Biochemist: The target is a bacterial YCII-related domain-containing protein, possibly just one domain of it. Where does our nanobody sit?

Structural biologist: Along a strand of the target and its neighbouring helices and loops, mainly through CDR3. All structures and binding effects here are computed, not measured.

Biochemist: Numbering is sequential along each chain. The target is: MVPEKQLFIVVRRYGPPYDAERALEAQSEWEAHRVFMNALEAEGIVRLGGPLEGAGEVLLVFRAAEAEEIEQWLANDPWTRSGILSTTRIVPWNLRIGKIA

The starting nanobody is: QVQLVESGGGVVQPGRSLRLSCAASGSTGRLILMGWYRQAPGKQRELVASIAASDGETNYADSVKGRFTISRDNSKNTMYLQMNSLKPEDTAVYYCYARYRYSLSPLTYEYDDYWGQGTQVTVSS

Modelled complex:
Amino acid sequence: MVPEKQLFIVVRRYGPPYDAERALEAQSEWEAHRVFMNALEAEGIVRLGGPLEGAGEVLLVFRAAEAEEIEQWLANDPWTRSGILSTTRIVPWNLRIGKIA
Amino acid sequence: QVQLVESGGGVVQPGRSLRLSCAASGSTGRLILMGWYRQAPGKQRELVASIAASDGETNYADSVKGRFTISRDNSKNTMYLQMNSLKPEDTAVYYCYARYRYSLSPLTYEYDDYWGQGTQVTVSS
Repeated sequence: MVPEKQLFIVVRRYGPPYDAERALEAQSEWEAHRVFMNALEAEGIVRLGGPLEGAGEVLLVFRAAEAEEIEQWLANDPWTRSGILSTTRIVPWNLRIGKIA
Repeated sequence: QVQLVESGGGVVQPGRSLRLSCAASGSTGRLILMGWYRQAPGKQRELVASIAASDGETNYADSVKGRFTISRDNSKNTMYLQMNSLKPEDTAVYYCYARYRYSLSPLTYEYDDYWGQGTQVTVSS
């Protein structure tokens, strides 16, 4: 049986190395993180993403077959390695309203 | 409930060594990573070193590469940080950190992070 690709909600939290007094662009290794995330978007792996305002969290929408793929992709993010972001939840998302290209 | 017990901190002169240890107990999920963070007064807590449970892959902050070595005793859920050539800028509270994964299905993962109470390392002449 071959797992079909589907949408996942991925929630990440800013960890202790994140400096809330500074903009995202001023955080350590911002450019490397930005380049990493843009590459995932260019490959169609990440469909949507951004910080949740006021919550200290980031919401991402992934297209994947299983949660393990998402974990493995995110392991290569410089911000995962430094602890600026850590994943808290990966869960399939049944999109009923709206469209993602 | 996971408990992390740190030991090995102290006061040393520059150029000396210390070895920190951290034992994890009480697991209810799969351990995926252990590591050390440190926090100097007035600064953010920063990652010092980490080691993956699955394959032993290590990760180090640039400021400690070549001087610090993280290792893990696979039989005991215990990790160590060997800190050589210590400098005054290494002065901080060092926190043990562990990350566990709970695989509810191949489609759903949840994660919990645990922290030790911290151990003081002071490097001064």

One step changes binder tyrosine 109 to alanine and tyrosine 111 to valine, both in CDR3. What happens?

Structural biologist: Predicted binding is greatly reduced. Tyr109 packs against target Ala67, Glu68, Glu71 and Ile90, while Tyr111 hydrogen-bonds to Glu71 and lies against Thr87, Thr88 and Ile90. Their backbones pair with Ile90 and Thr88, respectively. With both replaced, no reliable pose emerges, and this step cannot apportion the loss.

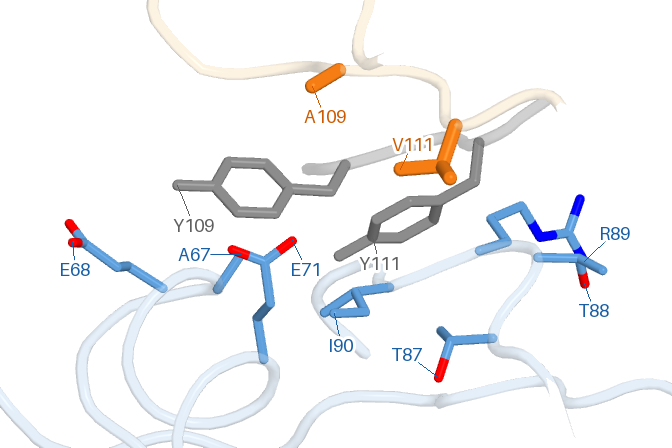
Tyrosine 109 to alanine and tyrosine 111 to valine, overlaid on the earlier pose near target Glu71, Thr88 and Ile90, with old side chains gray, new ones orange and target residues blue. Dashes in these pictures mark polar contacts in a single prediction; some don't hold up in repeat predictions, and the text doesn't count them.

Biochemist: And tyrosine 109 to histidine?

Structural biologist: The calculation disfavors it. Histidine keeps target Ala67 and the backbone pairing, and hydrogen-bonds to Glu71, but the smaller ring gives up packing on Glu68, Glu71 and Ile90. Binder Pro106 also loses its backbone bond to Ala67.

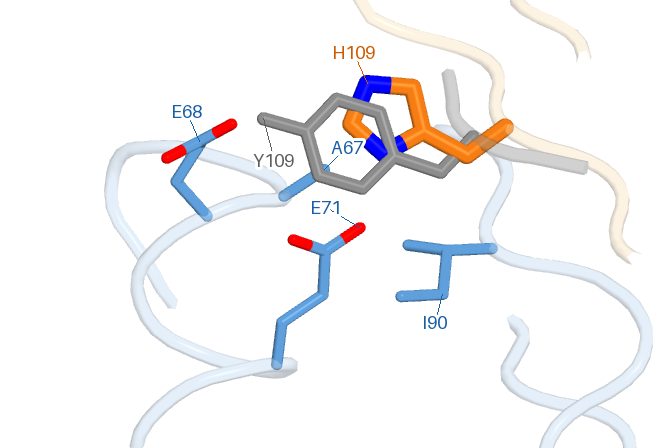
Tyrosine 109 to histidine, beside target Ala67, Glu68, Glu71 and Ile90.

Biochemist: What about arginine 99 to serine, also in CDR3?

Structural biologist: Predicted binding is essentially unchanged. Arginine's hydrogen bond to the target's Thr87 backbone disappears, and serine makes no lasting contact. Binder Asp113 gains a bond to target Ser86, which may compensate.

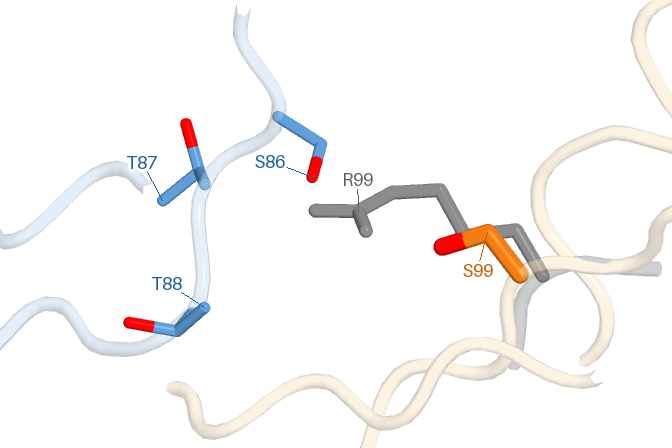
Arginine 99 to serine, near target Ser86, Thr87 and Thr88.

Biochemist: Suppose we change that CDR3 neighbour, aspartate 113 to glutamate.

Structural biologist: We expect a weaker binder. Aspartate only grazes target Ser86, whereas the longer glutamate contacts Glu53 and Gly54, bonding to the latter's backbone. The whole pose differs, so these contacts are not simply additions.

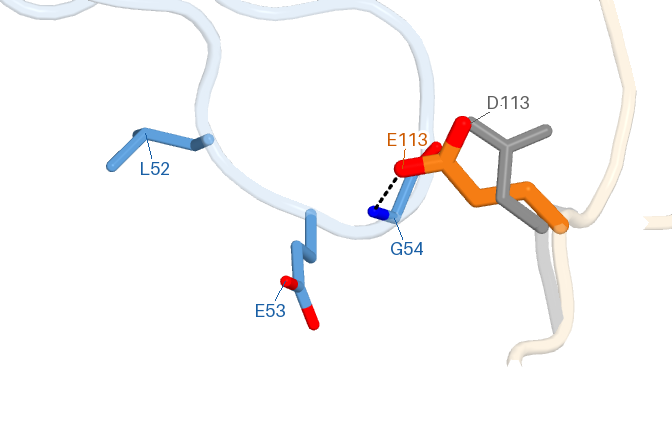
Aspartate 113 to glutamate, with the old binder overlaid on the new pose near target Leu52, Glu53 and Gly54.

Biochemist: How does tyrosine 109 to glutamine fare?

Structural biologist: It is inferior by the score. Glutamine retains only target Ala67 and the Ile90 backbone bond, probably covering less surface than the ring. Binder Asp113 gains a bond to Ser86, but binder Leu47 and Pro106 lose their contacts with Ser82 and Ala67.

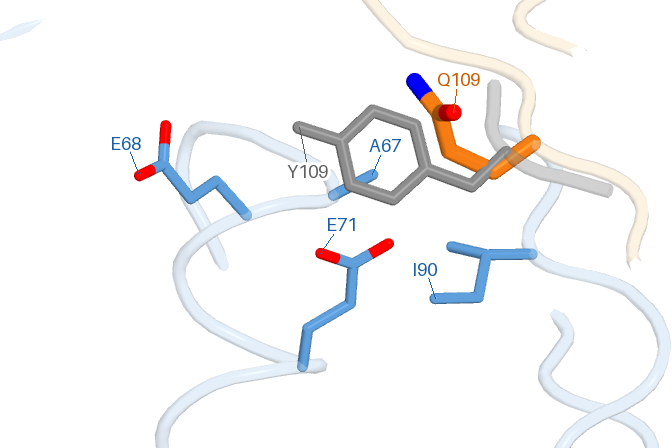
Tyrosine 109 to glutamine, beside target Ala67, Glu68, Glu71 and Ile90.

Biochemist: And tyrosine 109 to alanine on its own?

Structural biologist: Predicted binding is reduced, though less than with the double change. Alanine still touches and pairs with target Ile90, but cannot reach the helix carrying Ala67, Glu68 and Glu71.

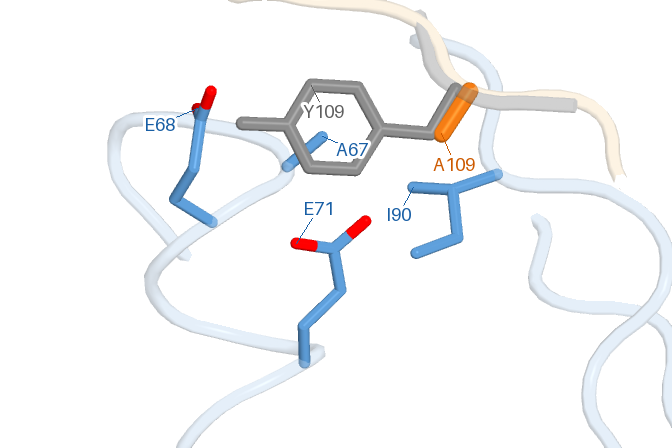
Tyrosine 109 to alanine, beside target Ala67, Glu68, Glu71 and Ile90.

Biochemist: What does tyrosine 111 to lysine do?

Structural biologist: By the model, it is far less likely to bind. Lysine could in principle pair with target Glu71, but it lacks the flat ring that rests on Thr87, Thr88 and Ile90, and no dependable pose is found.

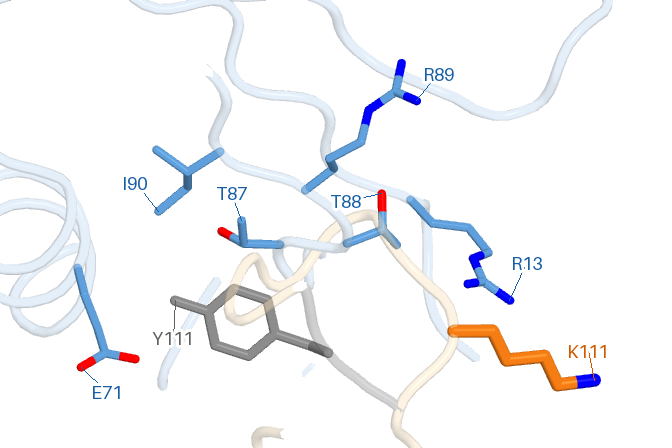
Tyrosine 111 to lysine, overlaid on the earlier pose near target Arg13, Glu71, Thr88 and Ile90.

Biochemist: And tyrosine 111 to valine alone?

Structural biologist: It is strongly disfavored by the calculation, again without a trustworthy pose. Valine suits strands, but is short and offers target Glu71 no hydrogen bond. This change alone is enough to give a loss like the double change's.

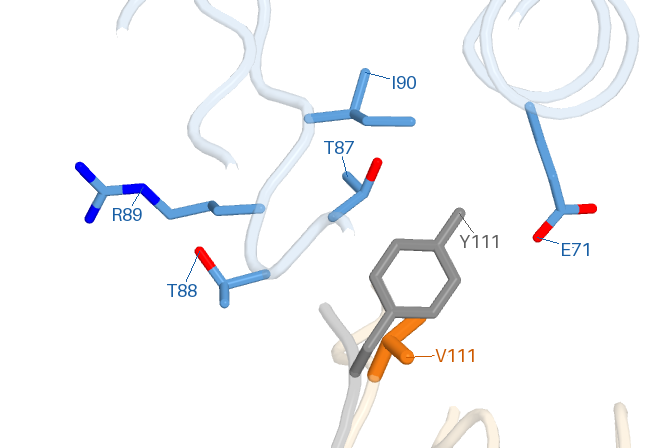
Tyrosine 111 to valine, overlaid on the earlier pose near target Glu71, Thr88 and Ile90.

Biochemist: What of tyrosine 111 to proline?

Structural biologist: Predicted binding is sharply reduced, and the placement is uncertain. Besides removing the aromatic ring and hydroxyl, proline lacks a backbone NH, which could disrupt pairing with target Thr88.

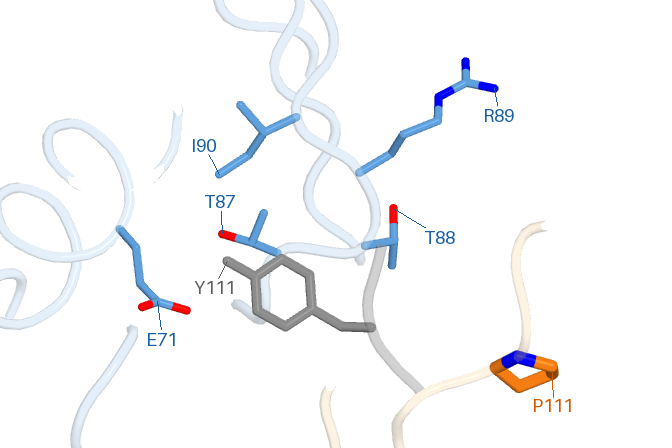
Tyrosine 111 to proline, overlaid on the earlier pose near target Glu71, Thr88 and Ile90.

Biochemist: Between the tyrosines, how about glutamate 110 to phenylalanine?

Structural biologist: By the score, they are about level. Both pack against target Arg89, and the ring also reaches Val91, while binder Leu47 loses Ser82. The position seems to tolerate a large uncharged residue, so we keep the starting design without any gain to adopt.

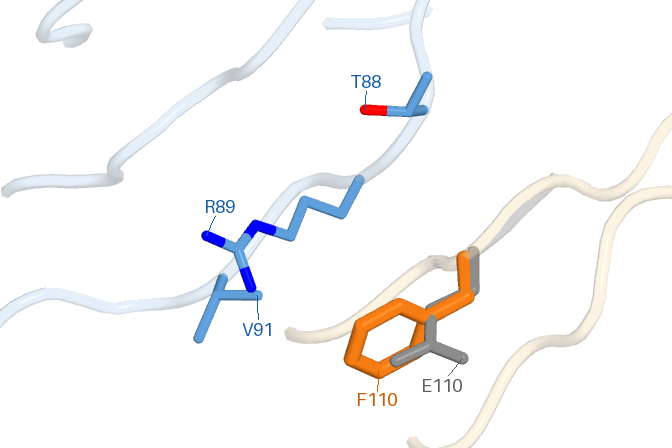
Glutamate 110 to phenylalanine, beside target Thr88, Arg89 and Val91.

Biochemist: And tyrosine 109 to tryptophan?

Structural biologist: It is expected to be a weaker binder. Tryptophan preserves the packing on target Ala67, Glu68 and Glu71 and the backbone bond, but no longer packs on Ile90. Aromatic bulk alone apparently cannot reproduce tyrosine's fit.

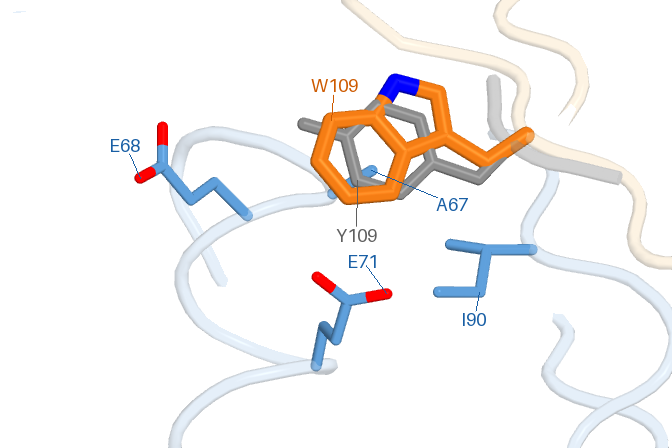
Tyrosine 109 to tryptophan, beside target Ala67, Glu68, Glu71 and Ile90.

Biochemist: What about leucine 107 to serine, in CDR3?

Structural biologist: Predicted binding is improved, making this the best design so far. Leucine touches target Phe8 and Pro92, serine only Pro92. Binder Pro106 also loses its bond to Ala67, and Tyr109 its packing on Glu71. These contacts do not explain the gain.

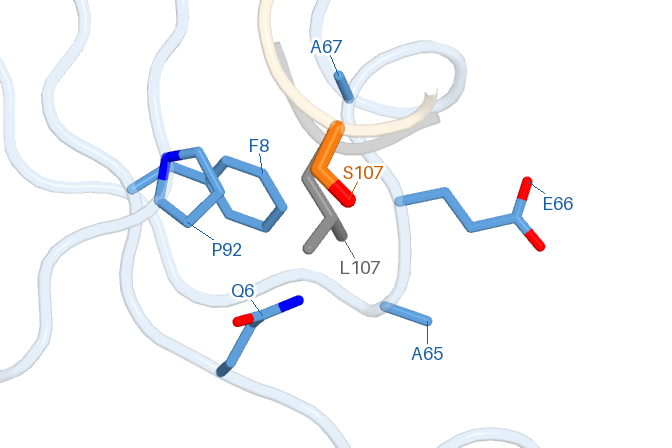
Leucine 107 to serine, near target Phe8, Ala67 and Pro92.

Biochemist: Keeping Ser107, what does tyrosine 109 to glutamate do?

Structural biologist: The model makes it much less likely to bind. Tyrosine rests on target Ala67, Glu68 and Ile90, while the variant has no credible pose. Placing a negative charge near target Glu68 and Glu71 probably adds repulsion to the loss of the ring.

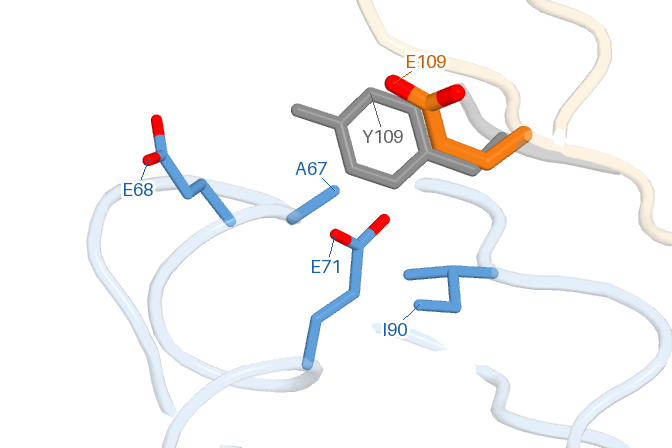
Tyrosine 109 to glutamate, near target Ala67, Glu68, Glu71 and Ile90.

Biochemist: And tyrosine 111 to methionine?

Structural biologist: It is far inferior by the score, with no settled pose. Methionine is long and hydrophobic, but presumably cannot replace both the ring's packing on the target strand and the hydrogen bond to Glu71.

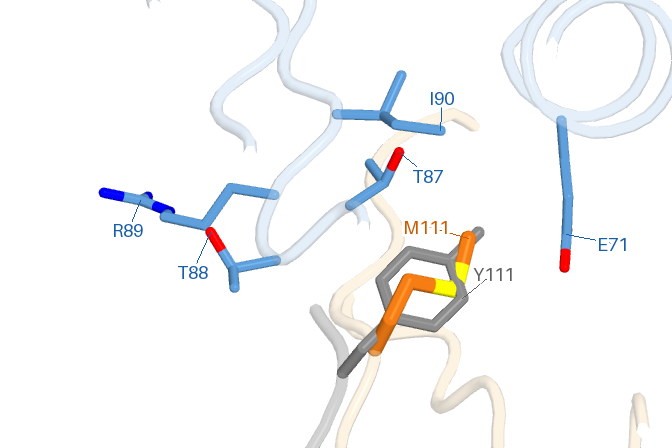
Tyrosine 111 to methionine, overlaid near target Glu71, Thr88 and Ile90.

Biochemist: How does arginine 101 to histidine, in CDR3, turn out?

Structural biologist: We expect a much weaker binder. Arginine forms a salt bridge with target Glu71, whereas the shorter, mostly neutral histidine holds no steady contact. Binder Tyr37 and Gln44 gain contacts while Leu47 and Asn59 lose theirs, but the missing bridge is the likeliest cause.

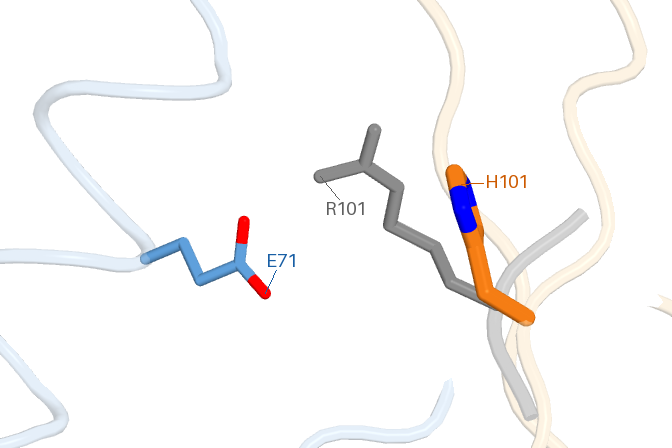
Arginine 101 to histidine, beside target Glu71.

Biochemist: In CDR1, what about isoleucine 32 to tyrosine?

Structural biologist: The calculation favors it, and Tyr32 joins Ser107 in the best design so far. Isoleucine has no persistent contact, but tyrosine reaches target Glu71. Binder Tyr109 regains its packing there, and Arg99 bonds to target Ser86. Fuller coverage of Glu71 may be what helps.

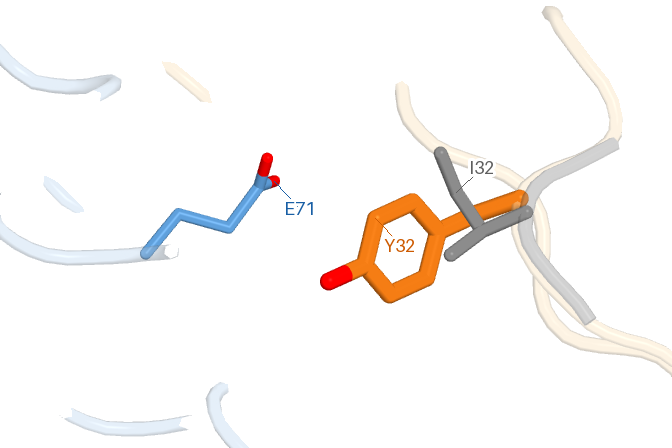
Isoleucine 32 to tyrosine, beside target Glu71.

Biochemist: What about asparagine 59 to glutamine, in CDR2, together with glutamate 110 to isoleucine?

Structural biologist: Predicted binding is greatly reduced. Asn59's hydrogen bond to the target's Arg81 backbone gives way to packing alone. Ile110 still touches target Arg89, but loses the salt bridge glutamate makes in this design. Either could matter, though phenylalanine was tolerated at 110 earlier, and the step does not separate them.

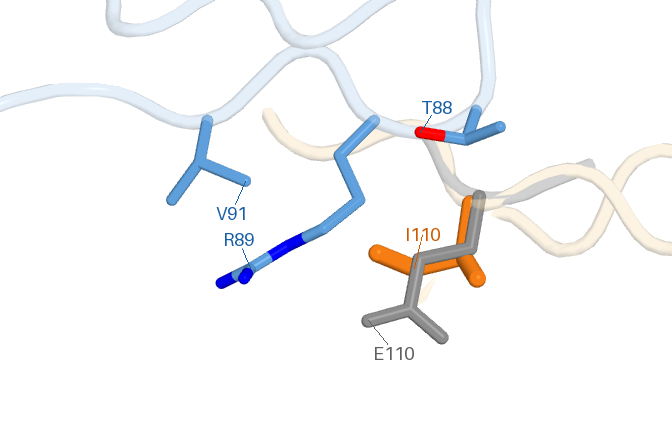
Glutamate 110 to isoleucine, beside target Thr88, Arg89 and Val91.

Biochemist: And arginine 99 to glutamine with serine 105 to glycine, both in CDR3?

Structural biologist: The pair is superior by the score, so both enter the best design so far. Gln99 keeps the bond to the target's Thr87 backbone but drops Ser86. Neither residue at 105 makes steady contact, though glycine may let the loop settle differently. Binder Ser107 trades Pro92 for Phe8 and a bond to the Ala67 backbone, Asn59 packs on Arg81, and Tyr109 loses its Ile90 packing. Neither change can be credited alone.

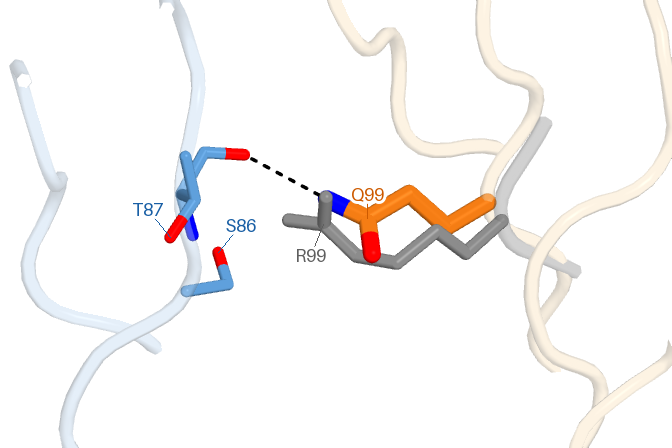
Arginine 99 to glutamine, beside target Ser86 and Thr87.

Biochemist: From there, what does serine 107 to phenylalanine do?

Structural biologist: By the model, it is less likely to bind. The ring packs on target Phe8, Glu66 and Pro92, but serine's bond to the Ala67 backbone goes. Together with the leucine comparison, this suggests a small polar residue suits the spot better than a bulky hydrophobic one.

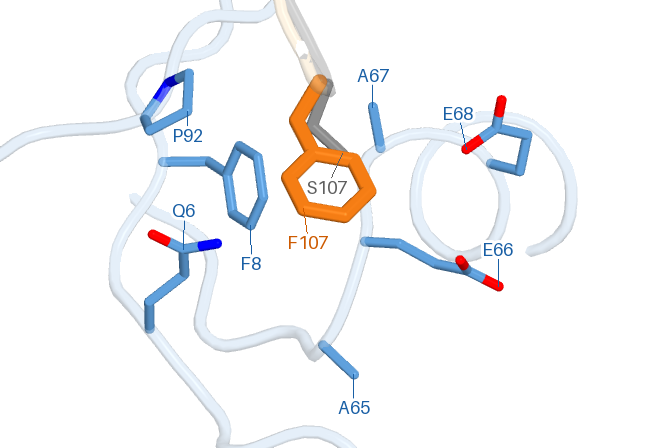
Serine 107 to phenylalanine, near target Phe8, Glu66, Ala67 and Pro92.

Biochemist: Which design is best overall?

Structural biologist: The one carrying Tyr32, Gln99, Gly105 and Ser107. Its predicted binding is greatly improved over the start, and its interface is modelled with confidence. Its sequence is: QVQLVESGGGVVQPGRSLRLSCAASGSTGRLYLMGWYRQAPGKQRELVASIAASDGETNYADSVKGRFTISRDNSKNTMYLQMNSLKPEDTAVYYCYAQYRYSLGPSTYEYDDYWGQGTQVTVSS

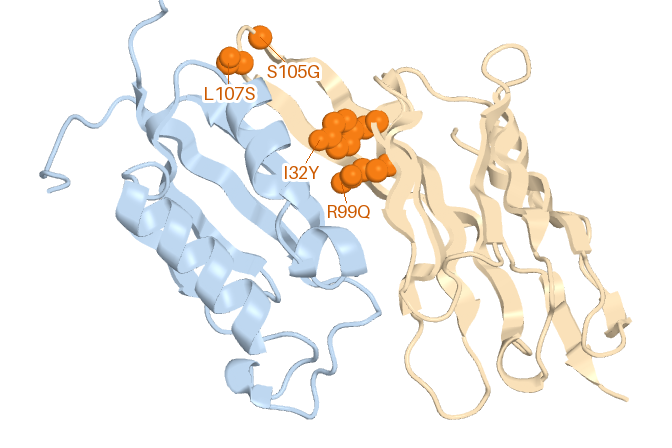
The final complex, with the target pale blue, the binder pale orange and side chains that differ from the start as orange spheres.

Biochemist: So what does this target want from a binder?

Structural biologist: The predictions favor a CDR3 that pairs backbone to backbone with target Thr88 and Ile90, with tyrosines at binder positions 109 and 111. Every replacement tried at either is disfavored, consistently severely at 111. Target Glu71 is the focus, taking a salt bridge from binder Arg101, a hydrogen bond from Tyr111 and packing from Tyr32. Binder framework residues Tyr37, Gln44, Arg45 and Trp115 cover the target loop from Pro16 to Asp19, though none is varied here.

The predictions also favor small, polar serine at binder position 107, and Gln99 together with Gly105. Positions 99 and 110 allow some latitude. They argue against negative charge at 109, hydrophobic bulk at 107, histidine at 101, lengthening Asp113, and combining Gln59 with Ile110.